Researcher: The target is ferrous iron transport protein A from Actinomycetes: MATPAEFLKATTSGTRVVVRHLIEDGRATDSLGYFHLADETHCVVATQRGLETIELAKVIAAKEIPPPPAPRPRAGSAPGSPE

The starting nanobody, numbered sequentially along its chain, is: EVQLVESGGGLVQAGGSLRLFCAASGFTISSYLMAWLRQAPGKRREWVADISSNGNTNYADSVKDRFTISRDNAKNTVSLQMNSLKPEDTAIYFCARIDLSLIRNPGDLLEGAAYWGQGTQVTVSS

Folding the sequences together gives this model.
């Protein structure tokens, strides 16, 4: 069974991931984006806000997630409905 | 003492190919993230390609599908195969050992370039 750090270090660049990690105020936060690269102590995830460098020792969970759905064509498409 | 020595540069016509080599000494590359950087005259240094200890690779968009980074842990070398060269690829190319813990500004991967060599010149004529 791979630890979250081992998973991230083996992850192929461009894989969409979510990384749950501890931050300075003691809370956990999720970094969602595309895995970029890692060394033995840190990884980099490309999020919508930019590149994020994450200390692997602070990672508590990580997994691959599916890419977002492709945008639908505008013609004949209904906007998303609240449900 | 950590040293990185680049070689294989030269003058080539547009559309041509070159293969760069990086010989590492003073450490073994097997556990390190390694990268090729480049700097054109009057321009800032830019990240070209990187390869993790597990063999995973990344490329700058401008070189993707034309350049291939590889590592040979037994020879302690990193290579950059450059195909379909363009005049805008003209630069000094540097091999670097990366330490991501040195990055303070998350968007600035170049802060992680802890060691690099003197570089090798690549000149692509039109």

Modeller: All structures here are computed, and each substitution's effect is inferred from those predictions rather than measured.

Researcher: What does L to N at position 100, in the binder's CDR3, do?

Modeller: Predicted affinity falls sharply. Leucine lies against target L37, A38, D39, H42 and V44, and its backbone hydrogen-bonds to D39. Asparagine yields no reliable binding pose, probably because a polar amide poorly replaces leucine on this partly hydrophobic patch.

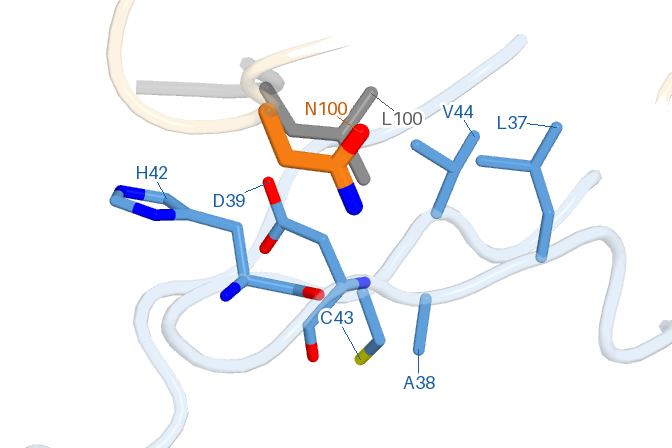
L to N at position 100, overlaid on the template's pose, with the old side chain gray, the new orange, and target L37, A38, D39, H42 and V44 blue. Each close-up shows one of several predicted models, with close polar atoms joined by dashes; a bond that most other predictions lack is treated as absent in the text.

Researcher: And P to S at position 106, also in CDR3?

Modeller: That is computed to be unfavorable. Proline only grazes target L51 and T53, yet the serine candidate cannot be placed with confidence. The rigid ring may help shape the loop.

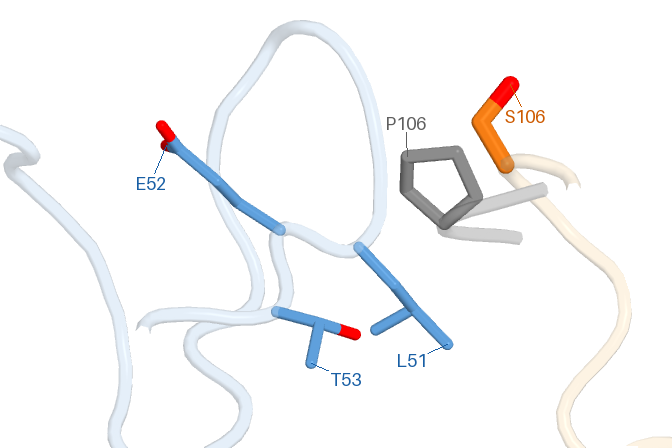
P to S at position 106, overlaid on the template's pose, near target L51, E52 and T53.

Researcher: What about N to S at position 58, in CDR2?

Modeller: This candidate is expected to be a weaker binder. Asparagine hydrogen-bonds to target S13 and to the side chain and backbone of H36, while resting against that histidine. Serine leaves the pose uncertain and may be too short to bridge these partners.

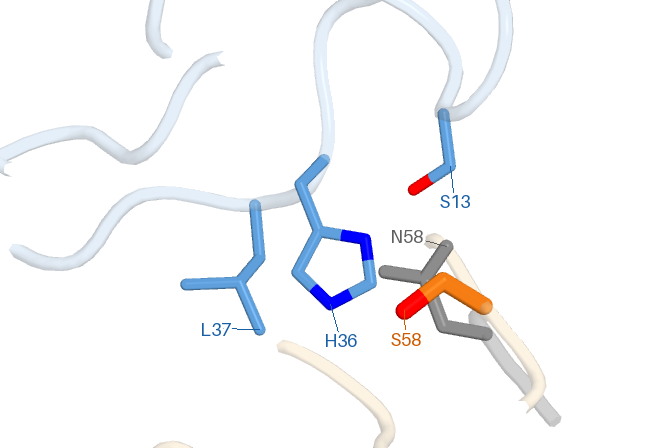
N to S at position 58, with target S13, H36 and L37.

Researcher: Suppose N to W at position 54, in CDR2, comes with L to Y at position 100.

Modeller: The pair is predicted to destabilize the complex greatly, and no dependable pose emerges. Binder N54 hydrogen-bonds to the target's K9 backbone, and binder L100 covers the patch around target L37. Either aromatic replacement might crowd its site, but this candidate cannot separate them.

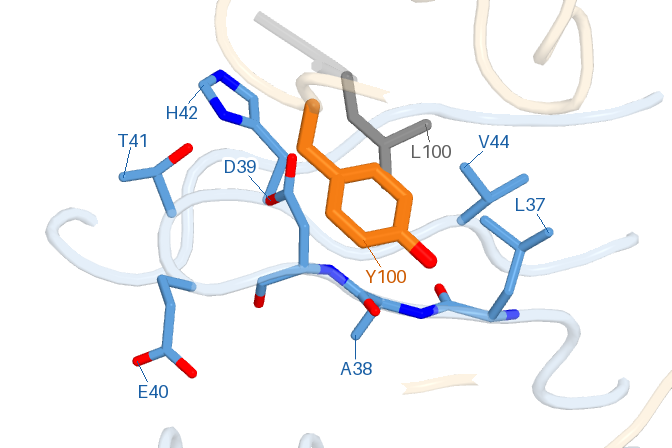
L to Y at position 100, overlaid on the template's pose, with target L37, D39, H42 and V44.

Researcher: How does D to L at position 50, in CDR2, fare?

Modeller: It is computed to be highly unfavorable. Aspartate sits against target L37, seemingly a good neighbor for leucine, yet the candidate has no trustworthy placement. That contact does not explain the loss.

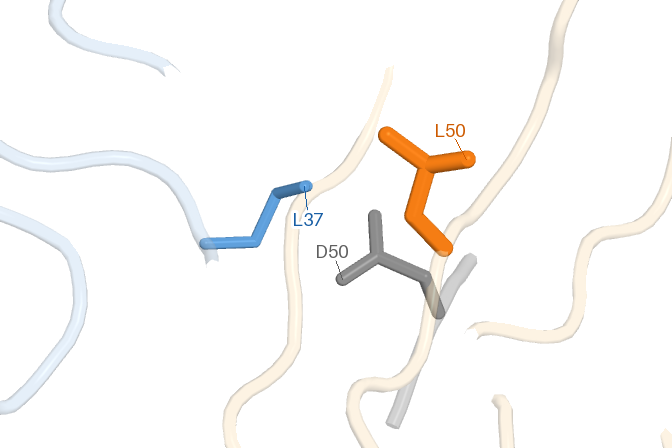
D to L at position 50, beside target L37.

Researcher: What follows from G to Q at position 107, in CDR3?

Modeller: Predicted affinity rises, and this candidate replaces the starting design as the template. Glycine only brushes target L51, whereas glutamine nestles against G50 and L51 and hydrogen-bonds to the L51 backbone. Its length and amide tip likely supply contact that glycine cannot.

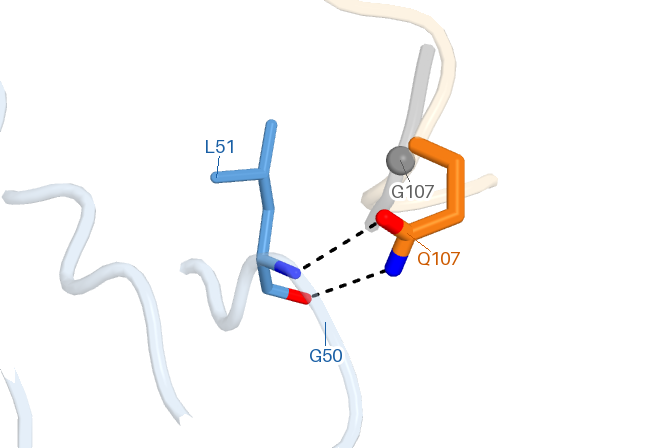
G to Q at position 107, with target G50 and L51.

Researcher: And N to F at position 105, in the same loop?

Modeller: A much weaker binder is expected. Asparagine has no persistent target contact, and phenylalanine leaves the binding mode unresolved, so the contacts offer no explanation.

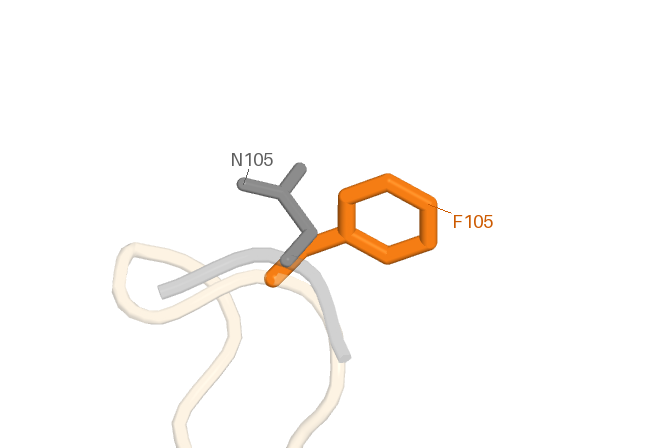
N to F at position 105, with no target residue close enough to show.

Researcher: What about S to H at position 101, in CDR3?

Modeller: Predicted affinity falls steeply. Serine lightly touches target D39, T41 and H42, while histidine gives no reliable pose. Such faint contacts do not account for the drop.

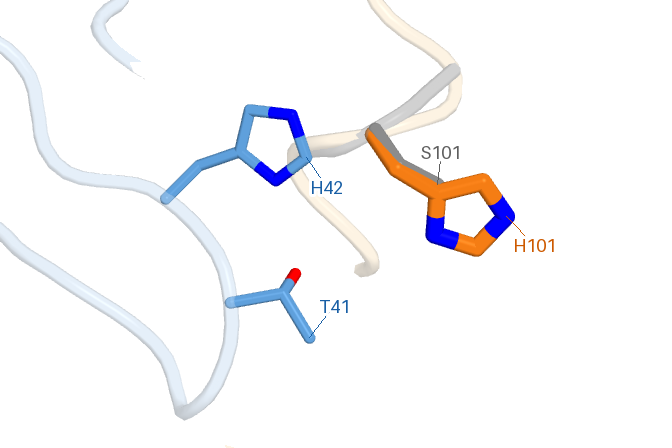
S to H at position 101, near target T41 and H42.

Researcher: Take S to G at position 53, in CDR2, with L to I at position 100.

Modeller: Together they are computed to be very unfavorable, with the pose in doubt. Binder S53 skims target E40, and binder L100 fits against target L37 and its neighbors. Glycine might loosen CDR2, or isoleucine's branching near the backbone might spoil that fit; neither effect is isolated.

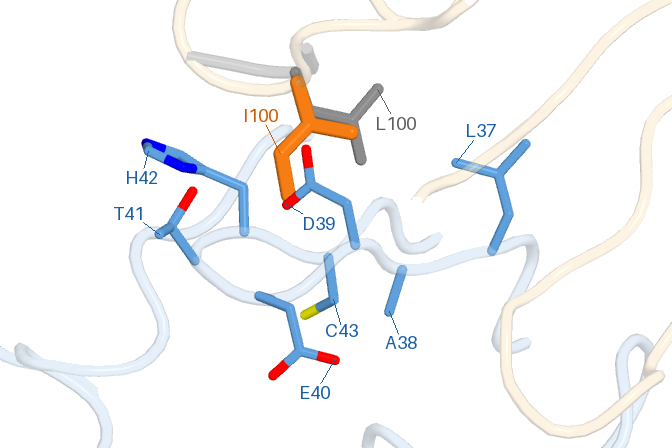
L to I at position 100, overlaid on the template's pose, with target L37, A38, D39 and H42.

Researcher: What does N to H at position 54 do?

Modeller: It is predicted to stabilize the complex, and joins Q107 in the template. Asparagine by now only grazes target K9 and A10. Histidine leans on both and hydrogen-bonds to the K9 backbone, its ring plausibly offering this helix more surface while remaining polar.

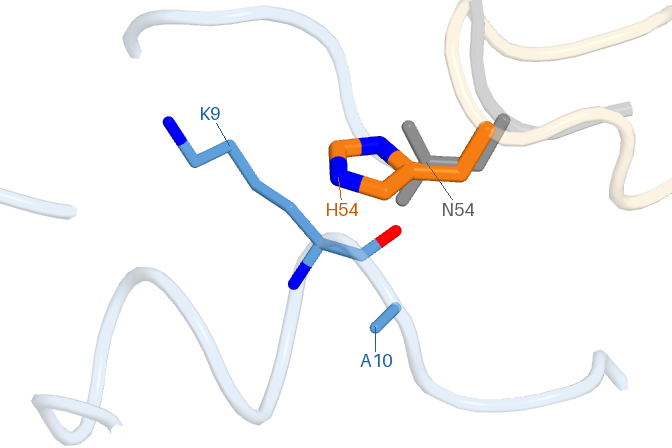
N to H at position 54, with target K9 and A10.

Researcher: How about N to L at position 56, in CDR2, plus S to N at position 101?

Modeller: This is expected to be a far weaker binder, with no settled pose. Binder N56 hydrogen-bonds to the backbone of target A10 and T11, which leucine's side chain cannot do. That may be the cause, although replacing binder S101 near target T41 could contribute.

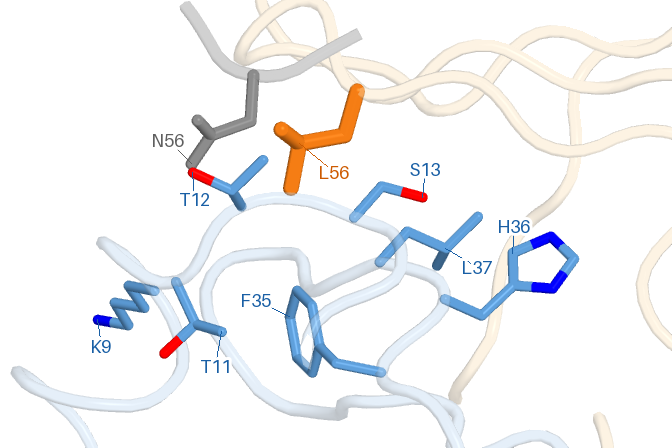
N to L at position 56, with target K9, T11, T12, S13 and H36.

Researcher: And H to N at position 54 with D to N at position 108, in CDR3?

Modeller: Predicted affinity falls. Position 54 gives up its hydrogen bond to target K9 and its close fit against K9 and A10. Hydrogen bonds from binder S53 to target E40 and from binder N56 to the target's A10 backbone also disappear. Neither residue at 108 makes lasting contact, so undoing H54 is the likelier cause.

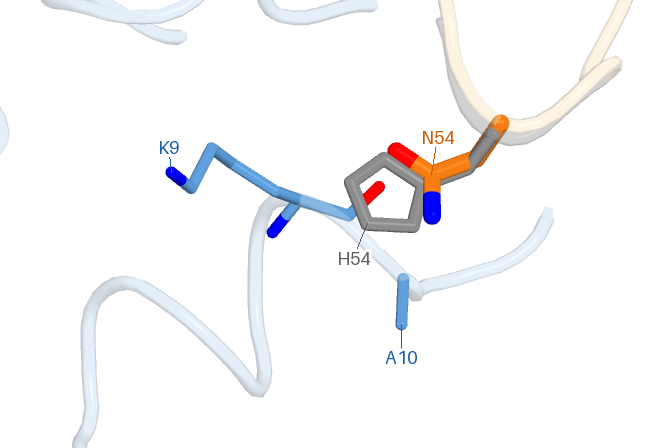
H to N at position 54, with target K9 and A10.

Researcher: What does L to Y at position 100 do alone?

Modeller: It is predicted to destabilize the complex severely, even without binder W54. Leucine's fit among target L37, H42 and V44 gives way to an uncertain pose, suggesting that the phenol ring's size or shape suits this patch poorly.

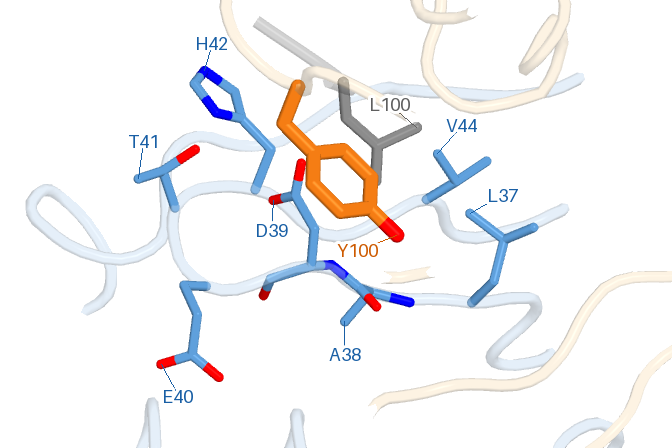
L to Y at position 100, overlaid on the template's pose, with target L37, D39, H42 and V44.

Researcher: And L to M at position 100?

Modeller: That is computed to be strongly unfavorable. Methionine is hydrophobic and similar in size, yet finds no dependable placement. The patch around target L37 appears to favor leucine's particular branched shape.

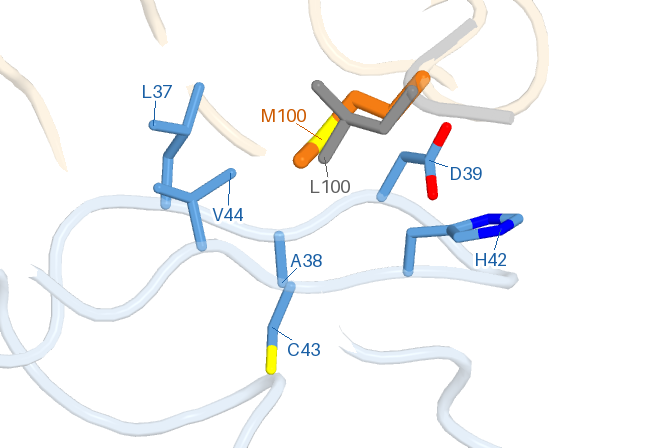
L to M at position 100, with target L37, A38, D39, H42 and V44.

Researcher: What if N to G at position 56 is combined with P to F at position 106?

Modeller: A much weaker binder is expected, and its position on the target is unclear. Glycine has no side chain to replace asparagine's hydrogen bonds to the backbone of target A10 and T11. Phenylalanine adds bulk and removes a rigid proline that just reaches target L51, E52 and T53. Either substitution, or both, could be responsible.

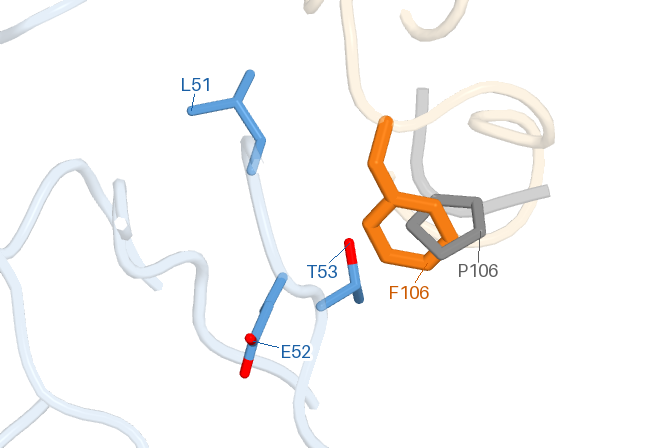
P to F at position 106, near target L51, E52 and T53.

Researcher: What comes of N to F at position 58?

Modeller: Predicted affinity falls a long way, and the pose becomes unreliable. Phenylalanine cannot reproduce asparagine's hydrogen bonds to target S13 and H36. Together with the serine result, this suggests that both polarity and reach matter.

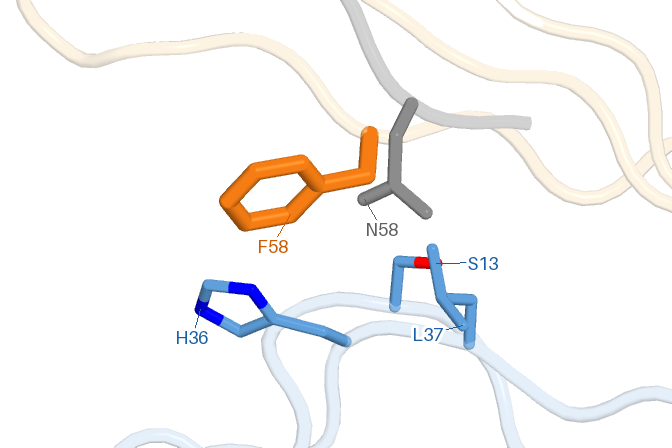
N to F at position 58, with target S13, H36 and L37.

Researcher: And D to N at position 108 by itself?

Modeller: Predicted affinity is essentially unchanged, and the template keeps aspartate. Neither side chain engages the target consistently, so this charge seems to matter little. That supports attributing the earlier paired loss to the removal of binder H54.

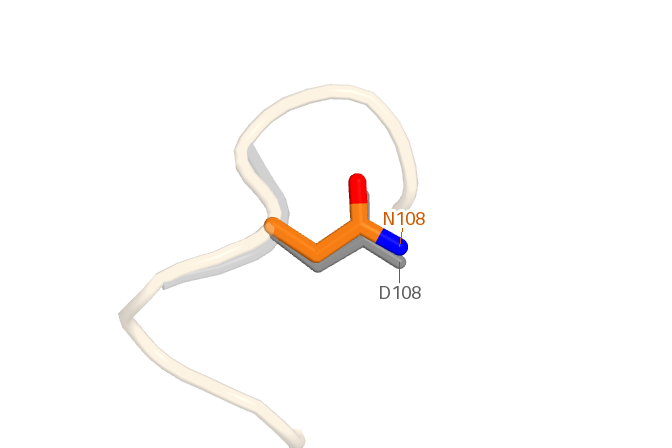
D to N at position 108, with no target residue close enough to show.

Researcher: How about Y to R at position 32, in CDR1, with S to H at position 101?

Modeller: The pair is computed to be favorable, and both enter the template. Neither residue at 32 makes sustained target contact, and histidine, like serine, only skims target D39, T41 and H42. The differences lie elsewhere: binder S31 now rests against target E40, binder S53 loses its hydrogen bond to E40, and binder D99 no longer sits close to target D39. Less repulsion between those aspartates may help. Histidine alone is strongly unfavorable in an earlier template, so its effect seems to depend on context, and neither substitution can take sole credit.

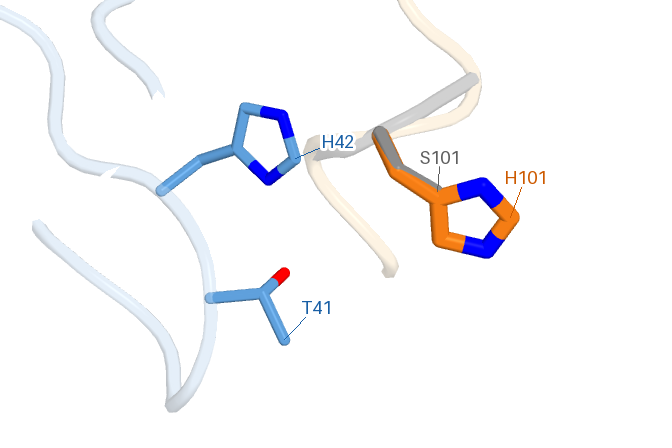
S to H at position 101, near target T41 and H42.

Researcher: What does H to L at position 101 do?

Modeller: It is predicted to destabilize the complex greatly. Histidine's light contacts with target D39, T41 and H42 give way to an unresolved pose. Leucine may suit these polar neighbors poorly, although such slight contacts leave the reason uncertain.

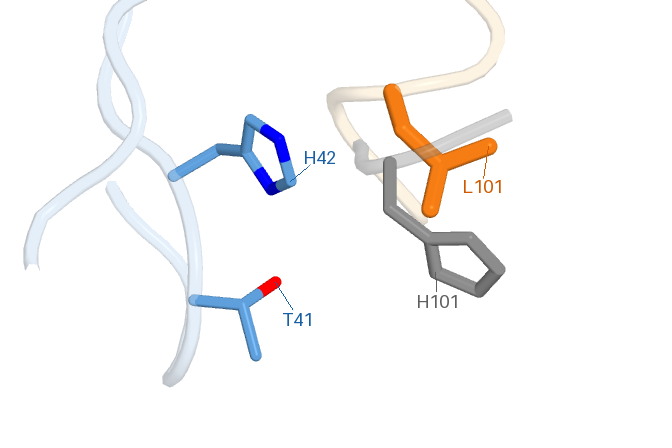
H to L at position 101, near target T41 and H42.

Researcher: Which design is best overall?

Modeller: The last template, which is expected to be a far stronger binder than the starting design and has a confidently predicted interface. It carries Y to R at position 32, N to H at position 54, S to H at position 101 and G to Q at position 107: EVQLVESGGGLVQAGGSLRLFCAASGFTISSRLMAWLRQAPGKRREWVADISSHGNTNYADSVKDRFTISRDNAKNTVSLQMNSLKPEDTAIYFCARIDLHLIRNPQDLLEGAAYWGQGTQVTVSS

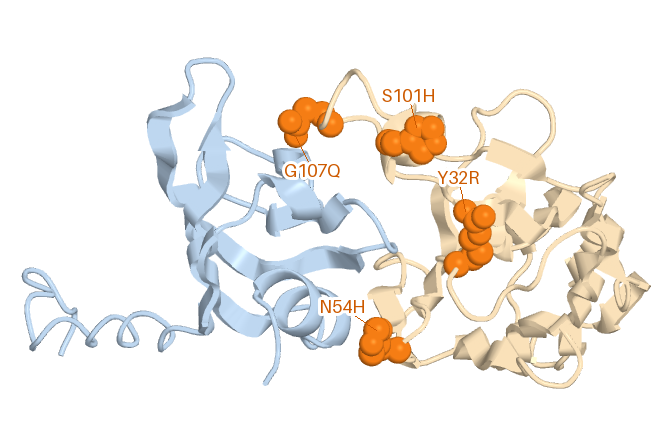
The whole final complex, with the target pale blue, the binder pale orange, and side chains that differ from the start as orange spheres.

Researcher: What does this target want from a binder?

Modeller: The predictions favor leucine at binder position 100, fitted against target L37, A38, D39, H42 and V44. Binder L33 and L109 extend that hydrophobic contact over target L37, V44 and L51, though no candidate varies them.

Around this core, they favor polar side chains with enough reach to hydrogen-bond, often to the target's backbone: asparagine at 58 for target S13 and H36, histidine at 54 for K9, and glutamine at 107 for L51. Asparagine at 56 bonds to the target's T11 backbone, although its contribution is never isolated. Binder R32 and H101 are favored as a pair.

The predictions argue against replacing binder L100, even with methionine, against shortening N58, and against losing P106. They also disfavor the hydrophobic replacements at binder positions 50, 58, 101 and 105, so even a residue with little target contact may need to be kept.